The target is a Dps family protein with the sequence: MTTNQIGLETKDMSSVIEKLNDLLSSYHIFYINVRGYHWNVKGEHFFSLHVKFEELYTALQLQIDEIAERILTLGGTPLHAYSDFAQHSSIKEDKNVFDGRKCVEGLVNGLQELIKEQREVAEAAEAVEDQGSSDLVTEYVQEQEKLIWMYNAFLG

The starting design is a 63-residue minibinder: NEEATAEVRELWQEMDDIGNEFYEDARENAYGDPELYERLEREAYERQQKAWKRMEEVWDEAQ

Predicted starting complex, target first:
Amino acid sequence: MTTNQIGLETKDMSSVIEKLNDLLSSYHIFYINVRGYHWNVKGEHFFSLHVKFEELYTALQLQIDEIAERILTLGGTPLHAYSDFAQHSSIKEDKNVFDGRKCVEGLVNGLQELIKEQREVAEAAEAVEDQGSSDLVTEYVQEQEKLIWMYNAFLG
Amino acid sequence: NEEATAEVRELWQEMDDIGNEFYEDARENAYGDPELYERLEREAYERQQKAWKRMEEVWDEAQ
Repeated sequence: MTTNQIGLETKDMSSVIEKLNDLLSSYHIFYINVRGYHWNVKGEHFFSLHVKFEELYTALQLQIDEIAERILTLGGTPLHAYSDFAQHSSIKEDKNVFDGRKCVEGLVNGLQELIKEQREVAEAAEAVEDQGSSDLVTEYVQEQEKLIWMYNAFLG
Repeated sequence: NEEATAEVRELWQEMDDIGNEFYEDARENAYGDPELYERLEREAYERQQKAWKRMEEVWDEAQ
């Protein structure tokens, strides 16, 4: 009998997959928000922030791929429709933001929300001994904590 | 750590100053000269990246 030969069938990954798809959705909404900040920021902080927003959304794009690949590895299907991203995201679209400080406030709020969701992923992953998912999101949390600290210093 | 936060705020101000100096220099001296504009832009970017690298070092030291 081949039941349980690989051990993976004894673990229900559906909670981790669902939370990773929620996270994937939040990453897409945050990604487009940061692209909007990059395109639209005006004023005295333009030349310091414009490049940093680009670097952030470039990193987010890579992390999006890594999250989707993890979902596939667990046997799930990554969400892949804008309507699904908007529905499942805990981050809301942030439209018509032109002021540099307001862009940075939105950026920090988005990172804080990602950190919250990633801690929930890690908790769900630990419950089913999914070290790979827990390790993945913990690396993102550590980098995002650094970014929040830097941008909070900007905000004063 | 308030000293670390203060240094990072000063580094953000430095990045603003570098970018605004680039803009004023480019507007005054690189009008119609795209090679000079690109050189000034690259030099400003490199100086800003140095400030950012210092911010990362301050974070690492505070850990």

The site spans two stretches of the target. One, from E44 to E55, leads from a loop into a helix and presents F47 among polar and charged neighbours. The other is the C-terminal helix, bearing K146, W149, M150, Y151 and F154. The binder lays two helices across them. All structures and binding effects described here are computed with a model, not measured. Each trial is compared with the working design, the best design up to that point.

## Trial 1: W12M, M15K, E56W

Bearing the W12M, M15K and E56W swaps, the binder is predicted to bind far less strongly. On its first helix, W12 originally rests against target L49, Y151 and F154 and hydrogen-bonds to the target's M150 backbone, while M15 meets target S48 and K52. On the second, E56 forms a salt bridge with target K146. The variant cannot be placed reliably, so its contacts are unknown. The starting sequence remains the working design.

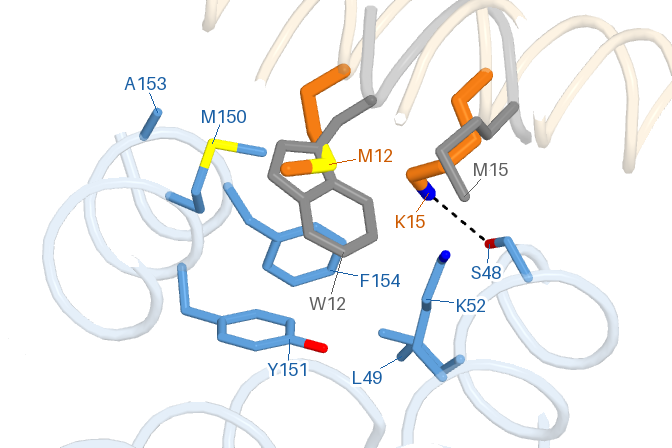
W12M and M15K near target S48, L49, K52, M150, Y151 and F154, with old side chains gray, new ones orange and target residues blue. Each close-up shows one of several predicted models, with close polar atoms joined by dashes; the text goes by what most predictions agree on, which may be fewer bonds.

## Trial 2: W59Y

The predicted binding outlook for W59Y is neutral. Near the end of the second helix, tyrosine keeps the tryptophan's contacts with target K146 and W149 but loses target E145. Binder W12 also gains contact with target K52. A smaller aromatic ring seems adequate, but the swap is not kept.

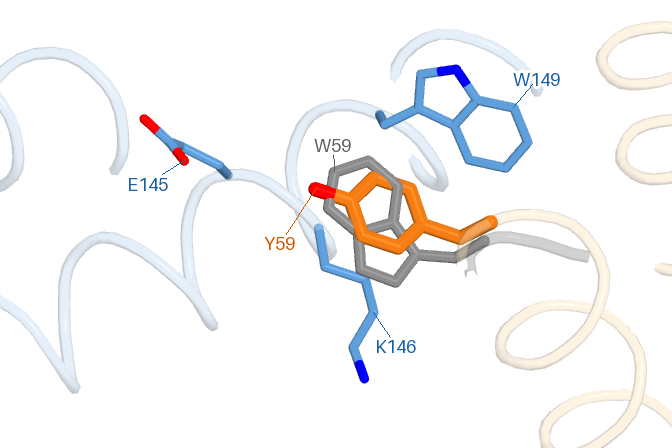
W59Y beside target E145, K146 and W149.

## Trial 3: W59Q

It would seem that W59Q leaves predicted affinity far lower. Glutamine touches the same two target residues as tyrosine did, but binder V58 loses target W149, and the salt bridge to target K146 passes from binder E56 to D60. A flexible amide probably cannot replace the broad face of a ring here. W59 stays.

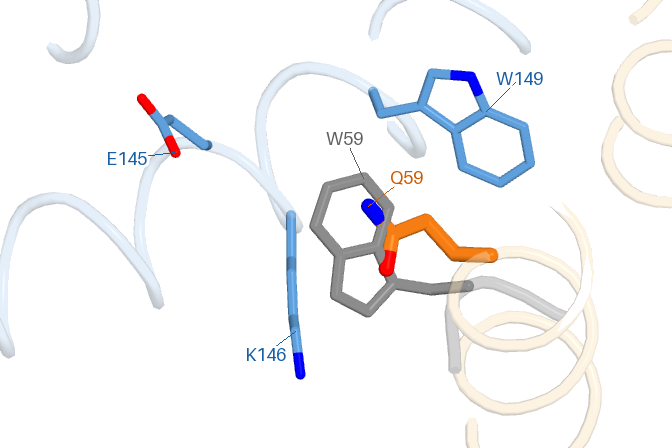
W59Q beside target E145, K146 and W149.

## Trial 4: M55F

The takeaway for M55F is that modelled binding deteriorates. This second-helix methionine touches only target M150, whereas phenylalanine also reaches target K146 and W149, and binder V8 and W12 gain contacts. However, binder Y45, Q48 and Q49 lose their hydrogen bonds to the target's E55, F47 backbone and K52, respectively. The rigid ring may shift the helix, trading polar contacts for local packing. The swap is dropped.

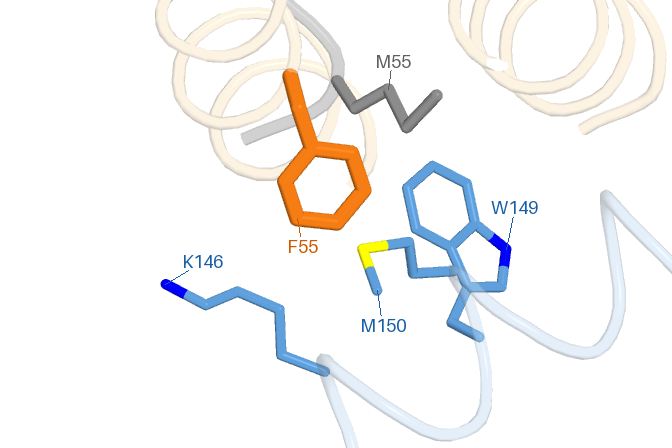
M55F with target K146, W149 and M150.

## Trial 5: F22M, M55F, E56I

Consider F22M, M55F and E56I, which together are expected to worsen binding greatly. The contact changes seen with M55F alone recur. In addition, methionine at binder position 22 only grazes target F47, and isoleucine at 56 makes no lasting contact, forfeiting the salt bridge to target K146. Either loss could deepen the decline, and none of the swaps is kept.

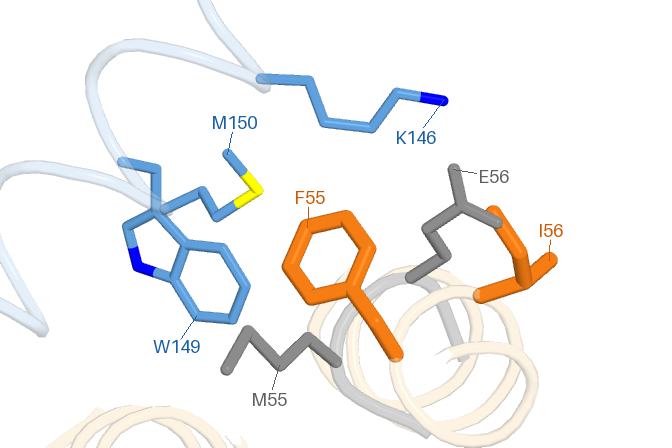
M55F and E56I with target K146, W149 and M150.

## Trial 6: R9Q, M15N, Y23D

With R9Q, M15N and Y23D in its first helix, the binder is predicted to bind less strongly. Q9 sits more firmly against target A153 than arginine did, and D23 still meets target F47, though with a charge in place of a ring. N15 loses target K52 and scarcely reaches target S48. Reduced nonpolar surface is a plausible cause, and the set is discarded.

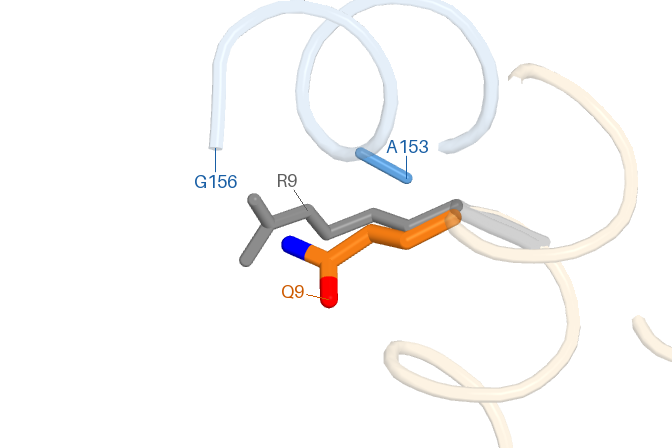
R9Q near target A153 and G156.

## Trial 7: A4R

For A4R, the computed outlook is neutral. Alanine near the binder's N-terminus lies against target W149, which arginine only brushes. That small contact appears to matter little. The working design is unchanged.

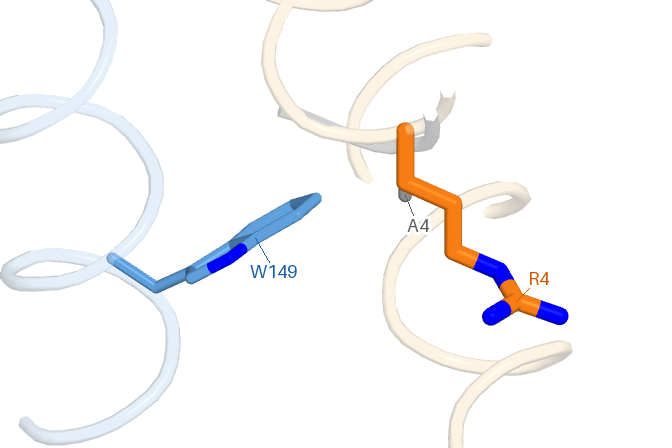
A4R beside target W149.

## Trial 8: G19I, N20V, W59L

Together, G19I, N20V and W59L appear to leave modelled affinity far lower. No dependable bound arrangement emerges, so only the old contacts offer clues. Isoleucine adds bulk where glycine skims target F47, valine cannot make asparagine's side-chain hydrogen bond to the target's E44 backbone, and leucine removes the ring beside target W149. Any of these could contribute, and all are dropped.

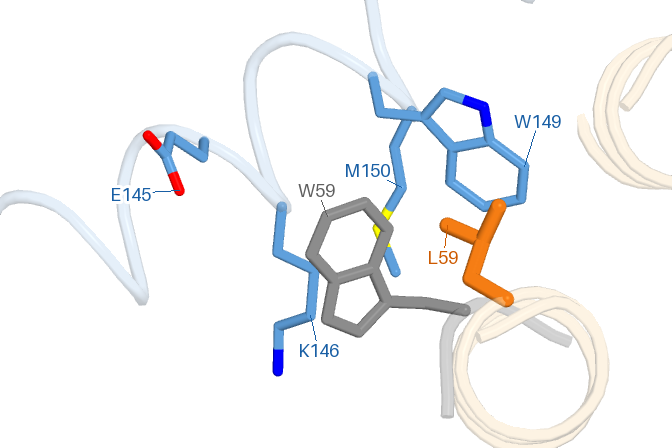
W59L near target E145, K146, W149 and M150, with the variant laid onto the working design's pose.

## Trial 9: D16N, Q49N, W52E

The upshot of D16N, Q49N and W52E is that predicted binding deteriorates. Binder W52 spans both stretches of the site, touching target K52, L147, M150 and Y151. Glutamate keeps only the lysine and lies near target E55, which may repel it. Binder N16 still touches target H45 but lacks aspartate's hydrogen bonds to it and to target S48, while the shorter N49 loses the bond to target K52. The losses cannot be apportioned, and the set is rejected.

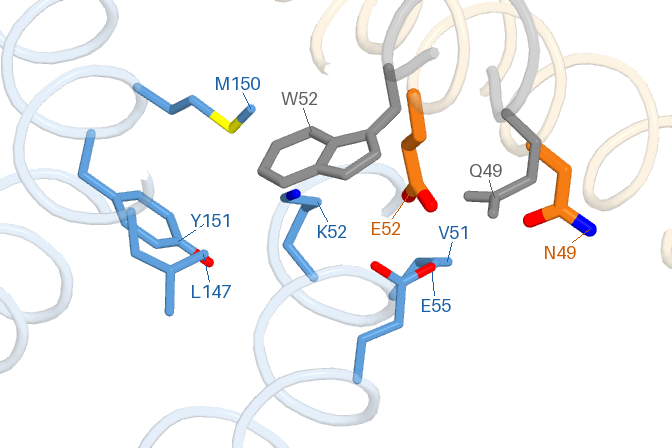
W52E and Q49N among target V51, K52, E55, L147, M150 and Y151.

## Trial 10: Q49E

Consider Q49E, which is predicted to improve binding. On the second helix, glutamine's hydrogen bond to target K52 becomes a salt bridge, with almost no change in side-chain size. The new carboxylate also lies near target E55, but attraction to the lysine apparently outweighs that repulsion. Q49E enters the working design.

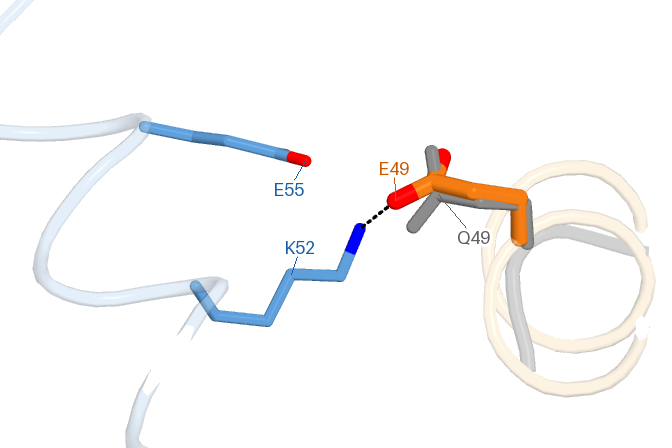
Q49E with target K52 and E55.

## Trial 11: V8A, D16R, Y45L

Bearing V8A, D16R and Y45L, the binder is expected to bind more strongly. Binder D16 hydrogen-bonds to target H45 and S48 but sits near the like charge of target E44. Arginine gives up those bonds and lies along target E44 and H45. The other swaps trim contacts: A8 keeps target W149 but not A153, and L45 keeps target F47 but not V51. Relief of charge repulsion is a reasonable explanation, though no variant isolates it. All three swaps join Q49E in the working design.

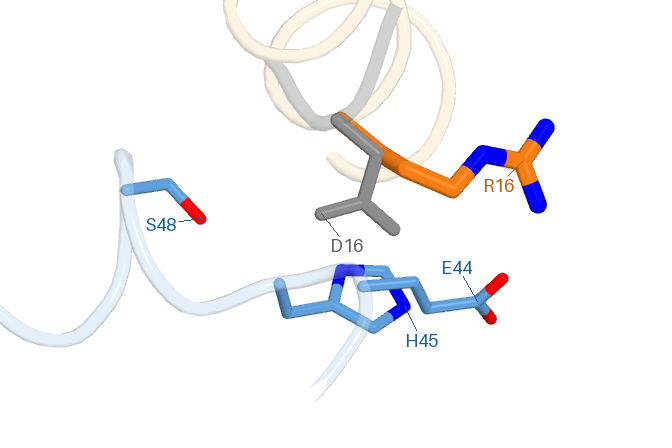
D16R beside target E44, H45 and S48.

## Trial 12: Y23F

The modelled outlook for Y23F is neutral. Without its hydroxyl, this first-helix ring still rests on target F47 and also reaches target F46. The hydroxyl seems dispensable, and the added contact brings no evident benefit. Y23 stays.

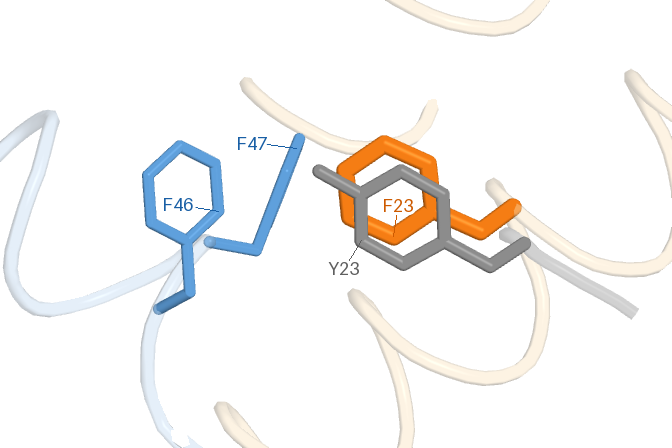
Y23F beside target F46 and F47.

## Trial 13: A8T, A44S, E56P

It would seem that A8T, A44S and E56P leave computed affinity far lower. Binder T8 adds contact with target A153, while S44 loses alanine's hold on target F47. P56 still touches target M150 but cannot form the salt bridge with target K146. Proline also lacks the backbone NH that a helix needs for hydrogen bonding, so it is a likely contributor, though untested alone. The swaps are set aside.

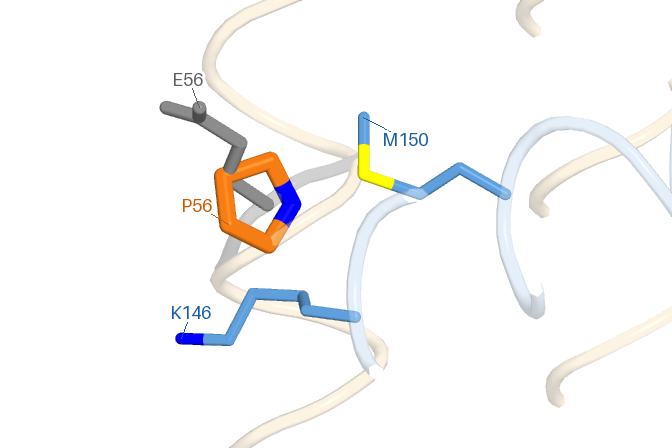
E56P near target K146 and M150.

## Trial 14: R9L, M15T, W59Q

The takeaway for R9L, M15T and W59Q is that predicted binding deteriorates sharply. Binder position 9 exchanges target A153 for F154, and T15 loses target K52 while barely reaching target S48. Q59 loses target E145 but hydrogen-bonds to the target's K146 backbone, and binder R16 gains a salt bridge with target E44. Since W59Q alone was very costly in the starting design, the missing ring probably matters here too. Nothing is carried forward.

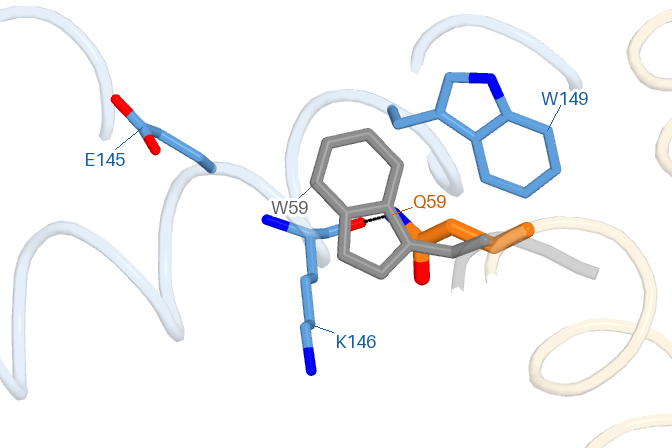
W59Q with target E145, K146 and W149.

## Trial 15: A62S

Consider A62S, which is expected to leave binding about the same. Neither side chain has a lasting target contact from this position near the binder's C-terminus. Binder Q48 loses a hydrogen bond to the target's S48 backbone, at no apparent cost. The swap is not adopted.

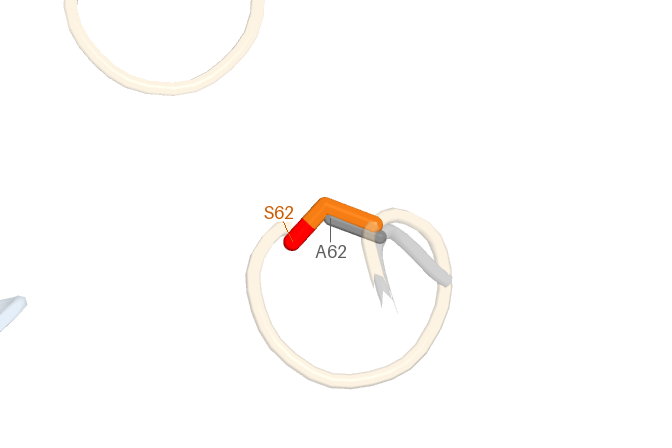
A62S, with no target residue close enough to be drawn.

## Trial 16: W52V

Carrying W52V, the binder is predicted to bind less strongly. Valine only grazes target K52 and loses tryptophan's contacts with target L147, M150 and Y151. New contacts from binder T5 and W12 do not appear to compensate. Valine is hydrophobic, but presumably too short to bridge the two stretches of the site. W52 stays.

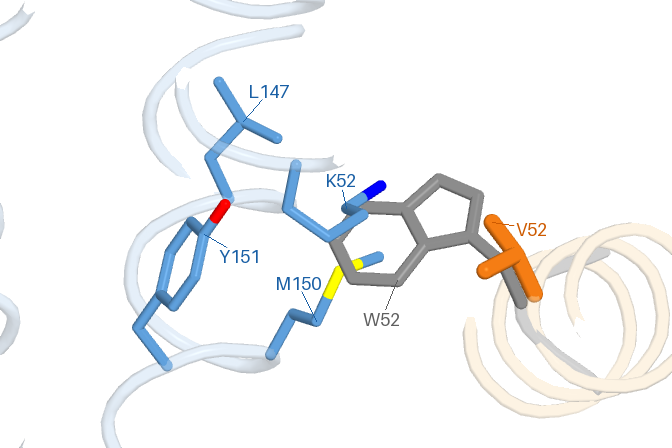
W52V near target K52, L147, M150 and Y151.

## What the target wants

The best design carries V8A, D16R, Y45L and Q49E. It is predicted to bind far better than the start, with a confidently modelled interface: NEEATAEARELWQEMRDIGNEFYEDARENAYGDPELYERLEREALERQEKAWKRMEEVWDEAQ

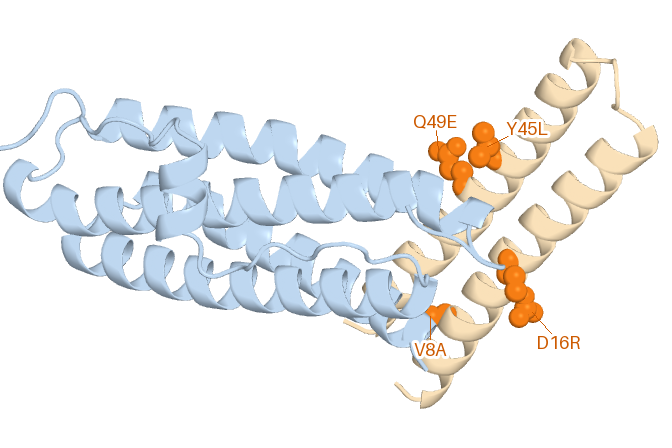
The final complex, with the target pale blue, the binder pale orange and side chains that differ from the start as orange spheres.

The predictions favor large aromatic side chains against the target's C-terminal helix. Binder W52 bridges the site, and position 59 does well with either tryptophan or tyrosine beside target K146 and W149. The binder's rings at 22 and 23, which meet target F47, also look worth keeping, as do its W12 and M15, although their loss is seen only in combined swaps.

Around this core, the predictions favor matched charges, most clearly glutamate at binder position 49 facing target K52. Combined swaps also support glutamate at 56 facing target K146, and arginine at 16 beside target E44 together with alanine at 8 and leucine at 45. Binder positions 4 and 62 tolerate the changes tried.

The predictions disfavor valine at binder position 52, glutamine at 59 and phenylalanine in place of M55, and less certainly an acid at 52, a short polar residue at 15 or proline at 56. A side chain that adds local contacts can still lower predicted affinity, so each swap is best judged across the whole interface.